Biochemist: I'd like to learn what makes a nanobody better against this target, an ACB domain-containing protein, or perhaps one domain of it. Residues are numbered straight along each chain as shown, not by an antibody scheme.
Target: MRFERATKRAFELPTRPSNEKLLEMYALYKQANDGDCEGKPRGGLRERAKWKAWKSVAGTTKAEAMERYCEIVDTLMG
Starting nanobody: QVQLQESGGGLVQAGGSLRLSCAASGSGLSFLFYGWYRQAPGKQREFVAISFDPETEYAGSVKGRFTISRDNAKNTVYLQMNSLEPEDTAVYYCNVDFFIPDYWGQGTQVTVSA

The two are predicted to dock like this:
Amino acid sequence: MRFERATKRAFELPTRPSNEKLLEMYALYKQANDGDCEGKPRGGLRERAKWKAWKSVAGTTKAEAMERYCEIVDTLMG
Amino acid sequence: QVQLQESGGGLVQAGGSLRLSCAASGSGLSFLFYGWYRQAPGKQREFVAISFDPETEYAGSVKGRFTISRDNAKNTVYLQMNSLEPEDTAVYYCNVDFFIPDYWGQGTQVTVSA
Repeated sequence: MRFERATKRAFELPTRPSNEKLLEMYALYKQANDGDCEGKPRGGLRERAKWKAWKSVAGTTKAEAMERYCEIVDTLMG
Repeated sequence: QVQLQESGGGLVQAGGSLRLSCAASGSGLSFLFYGWYRQAPGKQREFVAISFDPETEYAGSVKGRFTISRDNAKNTVYLQMNSLEPEDTAVYYCNVDFFIPDYWGQGTQVTVSA
């Protein structure tokens, strides 16, 4: 519920976050939905950046990833 | 609810130049990656260029000839295509990426005559 609402609100942020913050949101979103990043980075700049960000949160539980994602969105909404 | 509209395609002679534009509209305009892809008849869609400001990456076949740029204030990404060759003939698609879902434009035709 809270996590689902936060993913929708992420498309309505009042200002553009830094690239680092956007990658953190991506990483937590992937961890919350798919768990730990596995395998090797493949592809170009986009795929490598996303892989690295997702890998950096490996070991975070899905529940903790959801909570952290929601906290980031709440903070960015102000 | 992001909509993408490409423009700037057309017919050009080999050696010529075109500048493609892709304007994003709608809510949620905080994108990490802006990219260009192309699809020639009978081929799979292939990567052309991507911007993760300030970093950029190009397909080897277009490096040195094509330049990607973006204007975050206008939510627009551009592809400057110089020294065009007949092999560059394709429908060119822009792509923007927050994470999920991806957004794609409808494409703009580029035709390079010998």
How does the starting design sit?

Structural biologist: All three CDRs take part. In CDR1, Leu32 rests on the target's Asn19, Leu22 and Leu23, while Phe33 covers its Arg46, Ala49 and Lys50. In CDR2, Phe52 packs on the target's Asn19, Leu23 and Leu45, and Glu57 reaches Gly44, Leu45 and Arg48. In CDR3, Asp97 forms salt bridges with the target's Arg46 and Lys50, and Phe98 and Phe99 lie against Ala10, Phe11, Leu22 and a group of tyrosines. So the site mixes greasy patches with positive charge. Bear in mind that the structures and the binding outcomes alike are computed from modelled complexes, not measured.

Biochemist: Start in CDR1 with S30L, which swaps a small polar side chain for a larger greasy one. Would you estimate that it improves, impairs or maintains binding?

Structural biologist: It likely maintains binding, by prediction, so the working design stays as it is. Ser30 makes only slight contact with the target's Thr15, Arg16, Pro17 and Leu22. Leu30 packs on Arg16, but the binder's Phe98 loses its contact with the target's Ala10. The gain and the loss may roughly cancel.

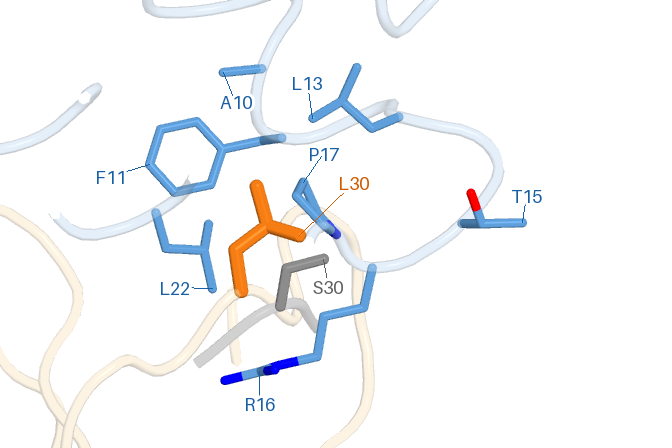
Close-up of S30L, with the old side chain in gray, the new one in orange and the target's residues, including Arg16, Pro17 and Leu22, in blue. Dashes in these pictures mark polar contacts in a single prediction; the description keeps to bonds found in a majority of the models.

Biochemist: Next, D53S in CDR2, which removes a negative charge. Tell me what it does to affinity for the target.

Structural biologist: The prediction is that it leaves affinity unchanged, and the working design stands. Asp53 hydrogen-bonds to the target's Asn19 through its backbone, and Ser53 does the same. Since the contact doesn't depend on the side chain, it makes sense that the exchange costs little.

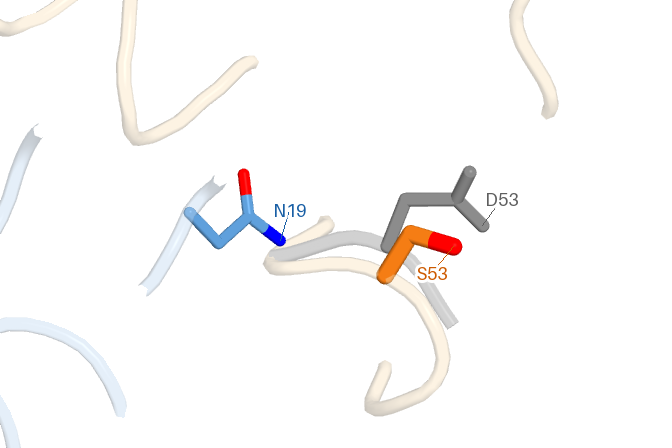
Close-up of D53S beside the target's Asn19.

Biochemist: Now a double mutant, T56N/D102Q. The first mutation is in CDR2, and the second, late in CDR3, trades an acid for a neutral amide. Does it lose or gain affinity relative to the working design?

Structural biologist: Neither, according to the model, and it isn't carried forward. Residue 56 only grazes the target's Leu45 and residue 102 only grazes its Arg46, before and after. Phe33 of the binder gives up its packing on the target's Ala49. Asp102 seems to have been making little use of its charge, which would explain why losing it goes unnoticed.

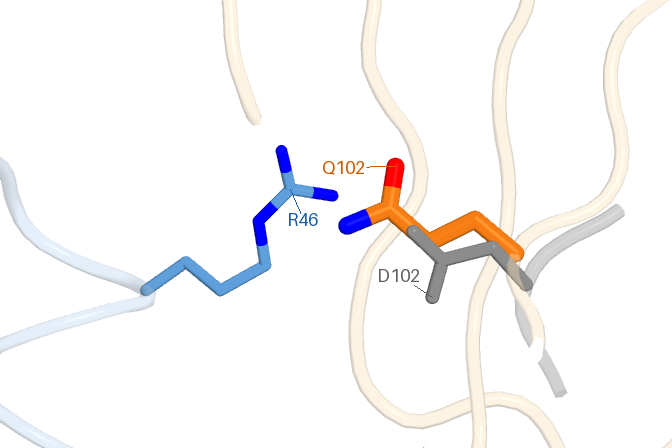
Close-up of D102Q, with the target's Arg46.

Biochemist: If we introduced I50T/N95S, should we expect the binder to improve? That shortens a greasy side chain in CDR2 and a polar one in CDR3.

Structural biologist: No, no meaningful change is expected, and the working design remains. Ile50 packs on the target's Leu45 and Arg46, while Thr50 just brushes Arg46. Asn95 hydrogen-bonds to that same arginine, and Ser95 hardly reaches it. The contacts don't explain why such losses come free; perhaps the binder's other contacts with Arg46 compensate.

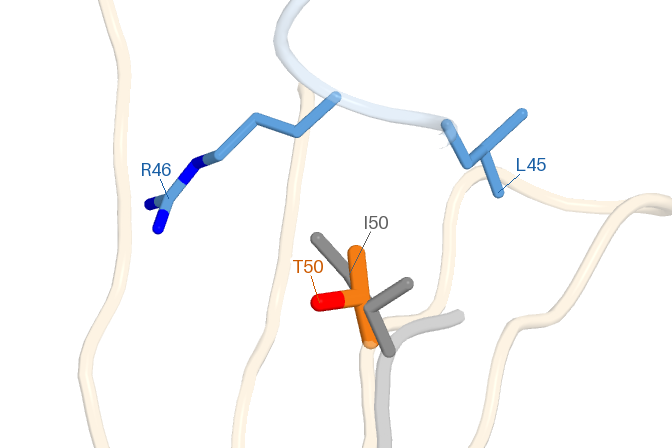
Close-up of I50T, with the target's Leu45 and Arg46.

Biochemist: Consider F52L/D102E: a smaller greasy side chain in CDR2, and in CDR3 an acid that is one carbon longer. Does the mutant retain, exceed or fall short of the working design's binding?

Structural biologist: It exceeds it, by prediction, and becomes the working design. Phe52 packs on the target's Asn19, Leu23 and Leu45, whereas Leu52 keeps only Leu45. Meanwhile Glu102 forms a salt bridge with Arg46, which Asp102 barely touched. The longer acid's reach is a plausible source of the gain, but the mutations came together, so neither can take the credit.

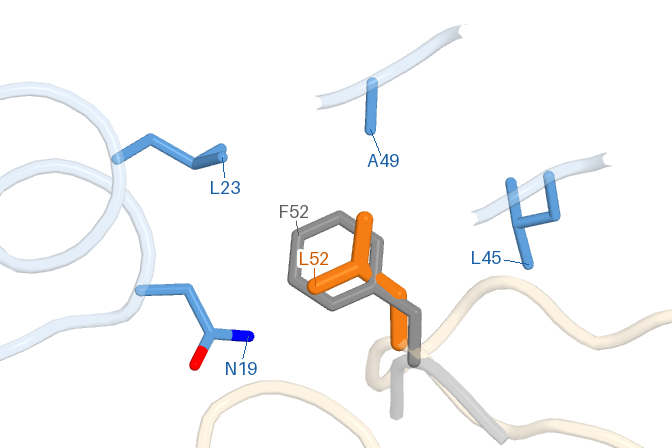
Close-up of F52L, with the target's Asn19, Leu23, Leu45 and Ala49.

Biochemist: Back to CDR1 with S30L/F31I, which puts two aliphatic side chains next to each other. Improve, impair or maintain?

Structural biologist: Likely maintain, so the mutant is set aside. Ser30 now packs on the target's Arg16; Leu30 turns to Phe11 and Leu22 instead. Ile31 keeps the backbone hydrogen bond to Arg16 that Phe31 made. Phe98 again loses Ala10. One greasy contact seems to be exchanged for another, with no predicted profit.

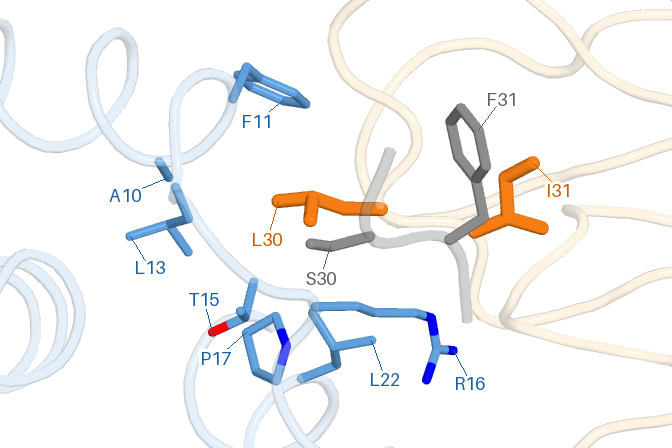
Close-up of S30L and F31I, with the target's Phe11, Arg16 and Leu22 among the residues drawn.

Biochemist: What does L32R do to affinity? It places a long, positively charged side chain in the middle of CDR1.

Structural biologist: It lowers it, and the predicted drop is large. The working design keeps Leu32, which packs on the target's Asn19, Leu22 and Leu23. The model can't place Arg32 with any confidence, so no new contacts can be read. The likely reason is polarity: a charged group is a poor substitute for leucine against two leucines.

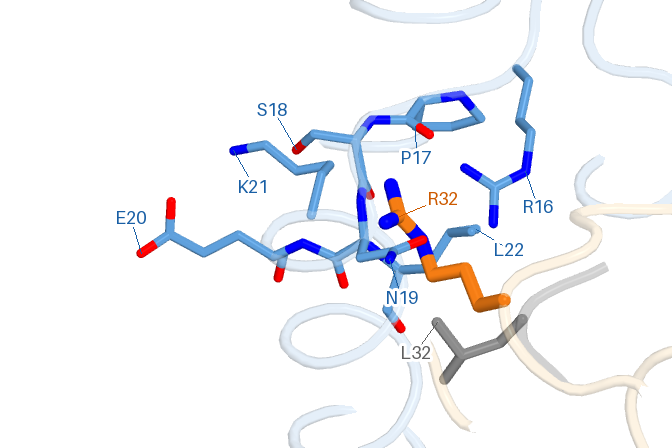
Close-up of L32R laid onto the earlier design's pose, with the target's Asn19 and Leu22 among the residues drawn.

Biochemist: Here is a triple mutant, L29A/F31I/F99G. It trims two positions in CDR1 and removes a whole aromatic side chain from CDR3. Does it gain or lose affinity against the working design?

Structural biologist: It gains, by prediction, and takes over as the working design. Ala29 packs on the target's Phe11 and hydrogen-bonds to it backbone to backbone, where Leu29 had only slight contact. Ile31 keeps its backbone bond to Arg16. Phe99 had packed on Tyr26; Gly99 gives that up but keeps a backbone bond to Lys50, and neighbouring Ile100 now covers Tyr26. Phe98 loses Ala10 and Leu22. Smaller side chains may let the loops settle more closely, but the three mutations can't be separated.

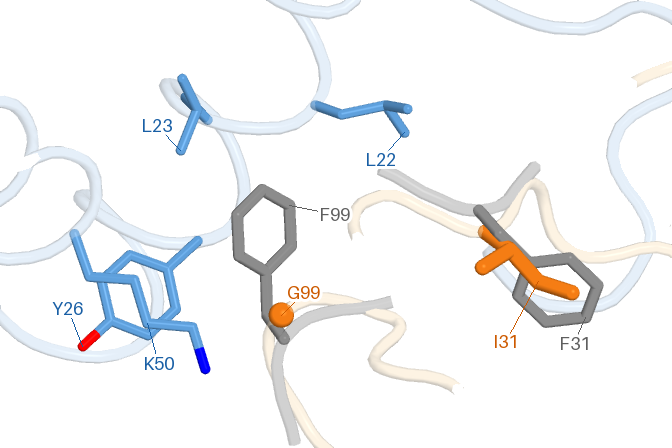
Close-up of F99G and F31I, with the target's Leu22, Leu23, Tyr26 and Lys50.

Biochemist: If we introduced L32I/L52Y, should we expect an improvement? One changes the shape of a greasy side chain in CDR1, and the other puts an aromatic ring in CDR2.

Structural biologist: No, expect a decline; the working design is kept. Leu32 packs on the target's Asn19, Leu22 and Leu23, but Ile32 holds only Leu22. Tyr52 actually adds Leu23 and Leu45 to the Asn19 contact of Leu52, yet Glu55 and Glu57 lose packing on Leu45 and Gly44. The bulkier ring may be crowding its CDR2 neighbours, though the poorer fit of Ile32 could matter just as much.

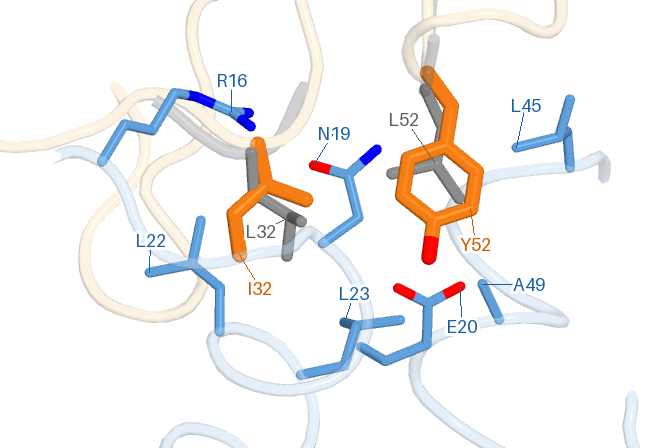
Close-up of L32I and L52Y, with the target's Asn19, Leu22, Leu23 and Leu45 among the residues drawn.

Biochemist: P101S is a single mutation near the end of CDR3, from a rigid greasy residue to a small polar one. Does it retain, exceed or fall short of the current binding?

Structural biologist: It exceeds it in the prediction, and it is carried forward. Pro101 packs on the target's Phe11, and Ser101 scarcely meets it. The compensation comes from CDR1: the side chain of Ser27 hydrogen-bonds to the backbone of Phe11 and packs on that residue, and the side chain of Ser30 hydrogen-bonds to the backbone of Ala10. Ala29 loses its contacts with Phe11, and Ser30 its packing on Arg16. The gain probably comes from those new polar contacts rather than from Ser101 itself.

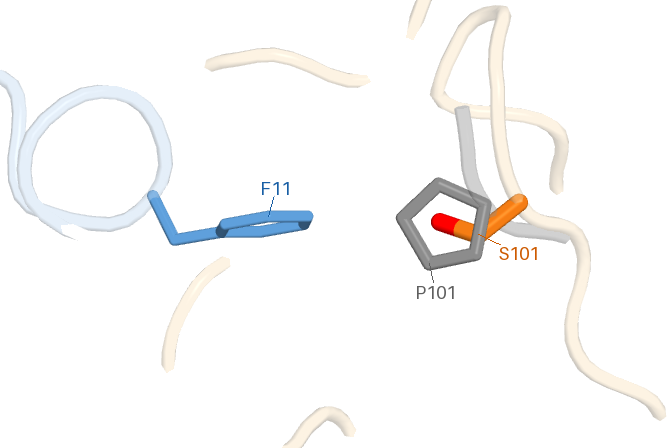
Close-up of P101S, with the target's Phe11.

Biochemist: On this new background, take S30L/I100N, which makes CDR1 greasier and CDR3 more polar. What is your estimate?

Structural biologist: It likely impairs binding, so the working design holds. Leu30 packs on the target's Ala10, Leu13, Pro17 and Leu22 but loses the side-chain hydrogen bond Ser30 made to the backbone of Ala10. Asn100 keeps Tyr29 and drops Tyr26, both of which Ile100 covered. A polar amide is probably a weaker partner for those rings, but the lost serine bond may contribute too.

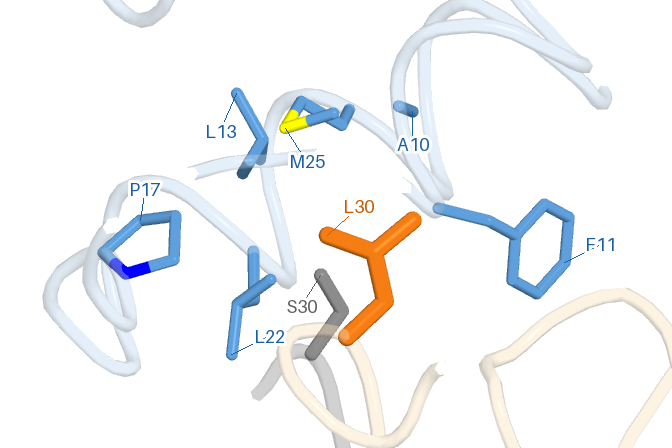
Close-up of S30L, with the target's Ala10, Leu13, Pro17 and Leu22 among the residues drawn.

Biochemist: And S30L/T56I, with greasy replacements in CDR1 and CDR2? Tell me what it does to affinity.

Structural biologist: It lowers it, by prediction, and goes no further. Leu30 gains packing on the target's Ala10, Phe11, Pro17 and Leu22, but the hydrogen bond to Ala10 is gone, and so is the one from Ser27 to Phe11. Residue 56 only skims Leu45 either way. That makes the lost polar contacts the likelier cause, although this pair doesn't prove it.

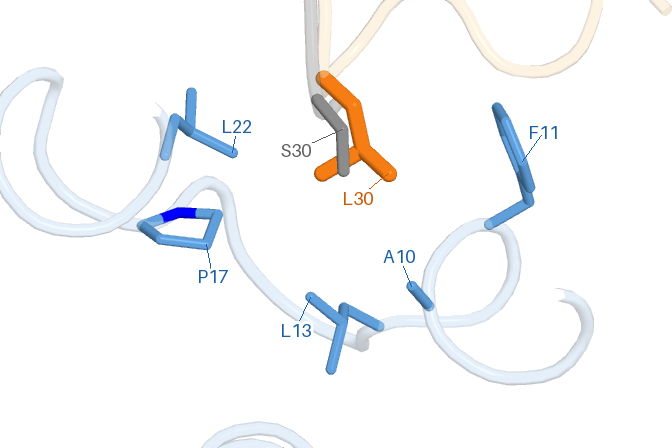
Close-up of S30L, with the target's Ala10, Phe11, Pro17 and Leu22 among the residues drawn.

Biochemist: Next, F33Q/D97E. CDR1 exchanges an aromatic ring for an amide, and CDR3 lengthens an acid while keeping its charge. Gain or loss?

Structural biologist: A loss, and a large one in the prediction. The working design retains Phe33, which packs on the target's Arg46, Ala49 and Lys50, and Asp97, which forms salt bridges with Arg46 and Lys50. Neither replacement is placed reliably, so their contacts can't be compared. Losing the ring's broad greasy face is a reasonable suspect, but this mutant can't separate it from the change of acid.

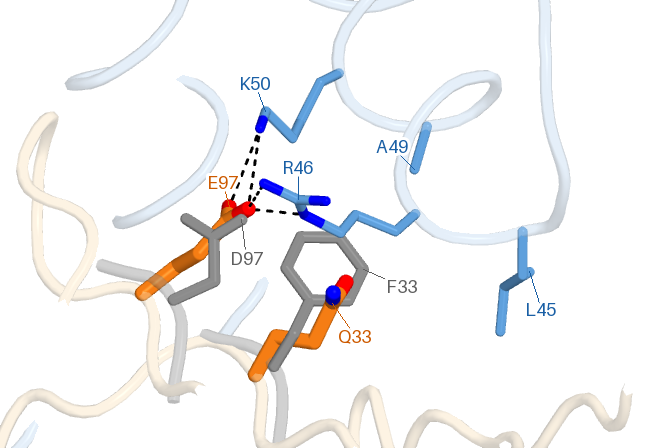
Close-up of D97E and F33Q, with the target's Leu45, Arg46, Ala49 and Lys50.

Biochemist: Should we expect improvement from E55P/N95Q? CDR2 swaps an acid for proline, and CDR3 gets a longer amide.

Structural biologist: Yes, improvement is expected, and this mutant becomes the working design. Pro55 packs on the target's Leu45 as Glu55 did, and Gln95 keeps the hydrogen bond to Arg46 that Asn95 made. Phe33 gains packing on Leu45 while Ile50 loses it. An uncharged residue may suit Leu45 better than an acid, but the contacts hardly change, and the credit has to be shared.

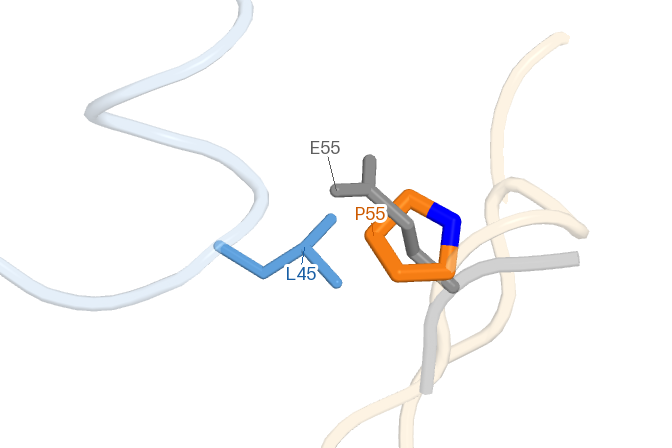
Close-up of E55P, with the target's Leu45.

Biochemist: Then E57I/F98R: an acid becomes greasy in CDR2, and an aromatic ring becomes a positive charge in CDR3. Does it retain, exceed or fall short?

Structural biologist: It falls far short, by prediction, and the working design is unchanged. Glu57 packs on the target's Gly44 and Leu45, and its side chain hydrogen-bonds to the backbone of Leu45; Phe98 packs on Phe11. In the mutant the whole binder sits differently: Ile57 lands on Phe11, Leu13, Pro17 and Met25, and Arg98 merely grazes Leu45. The original pose probably needs the polar group, the aromatic ring, or both.

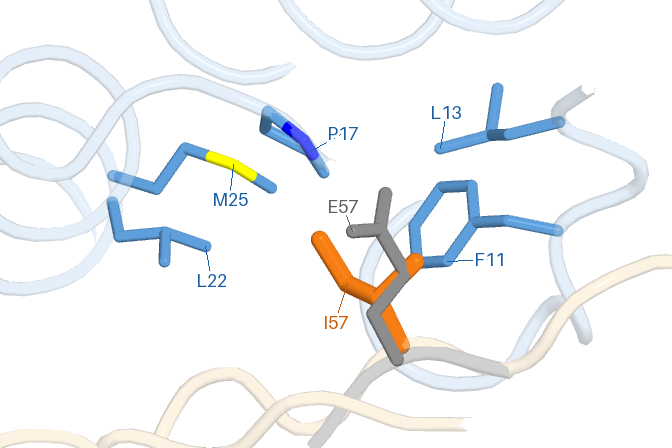
Close-up of E57I, with the old binder laid onto the new pose and the target's Phe11, Leu13, Pro17 and Met25 among the residues drawn.

Biochemist: A triple mutant now: I31E/F33L in CDR1 with P54S in CDR2. What is your estimate?

Structural biologist: It likely impairs binding severely, so nothing is carried over. Ile31 holds Arg16 through its backbone, Phe33 packs on the target's Leu45, Arg46, Ala49 and Lys50, and Pro54 only touches Asn19 lightly. None of the new residues is modelled with confidence. Leucine is greasy but smaller than phenylalanine and has no ring, so it may cover that patch poorly; Glu31 could be equally to blame.

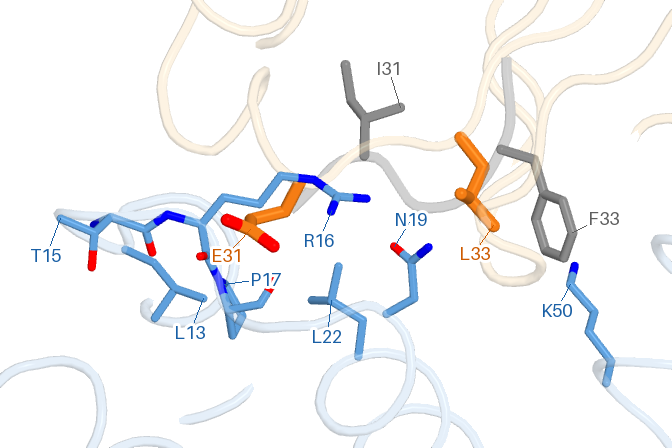
Close-up of F33L and I31E laid onto the earlier design's pose, with the target's Arg16, Asn19 and Lys50 among the residues drawn.

Biochemist: Last, D97E by itself in CDR3, the same charge on a longer side chain. What does it do to affinity?

Structural biologist: It lowers it sharply in the prediction, and the working design stays. That is striking, because Glu97 keeps the salt bridges to the target's Arg46 and Lys50 that Asp97 makes. Around it, Phe33 loses Ala49 and Gly99 loses its backbone bond to Lys50, while Phe98 picks up Ala10. The extra length may disturb the neighbours, but the contacts alone don't account for so large a fall.

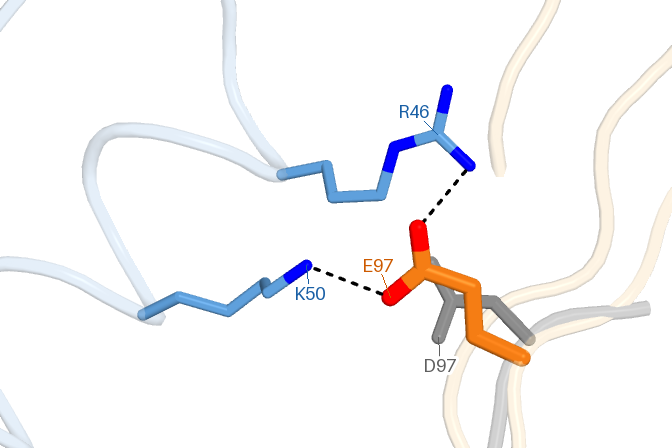
Close-up of D97E, with the target's Arg46 and Lys50.

Biochemist: So which design comes out on top?

Structural biologist: The one carrying L29A, F31I, F52L, E55P, N95Q, F99G, P101S and D102E, predicted to bind far better than the start.
Final nanobody: QVQLQESGGGLVQAGGSLRLSCAASGSGASILFYGWYRQAPGKQREFVAISLDPPTEYAGSVKGRFTISRDNAKNTVYLQMNSLEPEDTAVYYCQVDFGISEYWGQGTQVTVSA

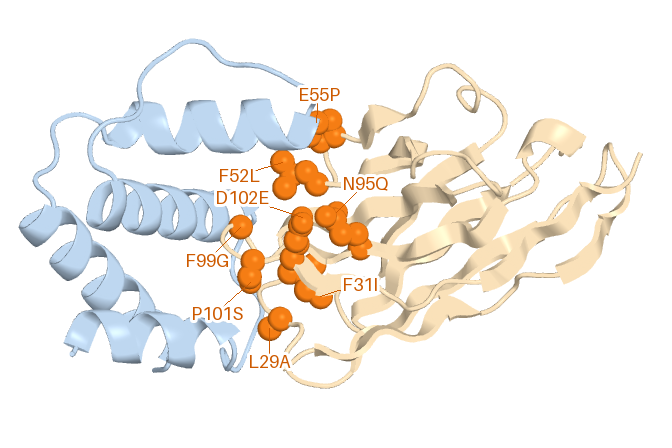
The whole final complex, with the target in pale blue, the binder in pale orange and the side chains that differ from the start as orange spheres.

Biochemist: What does this target want from a binder, then?

Structural biologist: The predictions favor an acid facing its Arg46 and Lys50, and specifically aspartate at 97, since glutamate alone is costly there. At 102, glutamate reaches Arg46, though its benefit was only seen alongside F52L. An amide at 95 also suits Arg46. Leucine at 32 fits Leu22 and Leu23, and arginine there is heavily penalized. Phenylalanine at 33 and 98, glutamate at 57 and isoleucine at 100 look worth keeping, though each was only changed in company.

Biochemist: And the edges of the site?

Structural biologist: Near Phe11 and Ala10, small polar residues at 27 and 30 make useful hydrogen bonds once Ser101 is present. Leucine at 30 was neutral before that and appeared only in weaker mutants afterwards. Small residues at 29 and 99 and leucine at 52 belong to improved combinations. What to avoid is charge against the leucines, loss of the aromatic rings, and the assumption that more packing means tighter binding: several mutants gained contacts and were still predicted to be worse.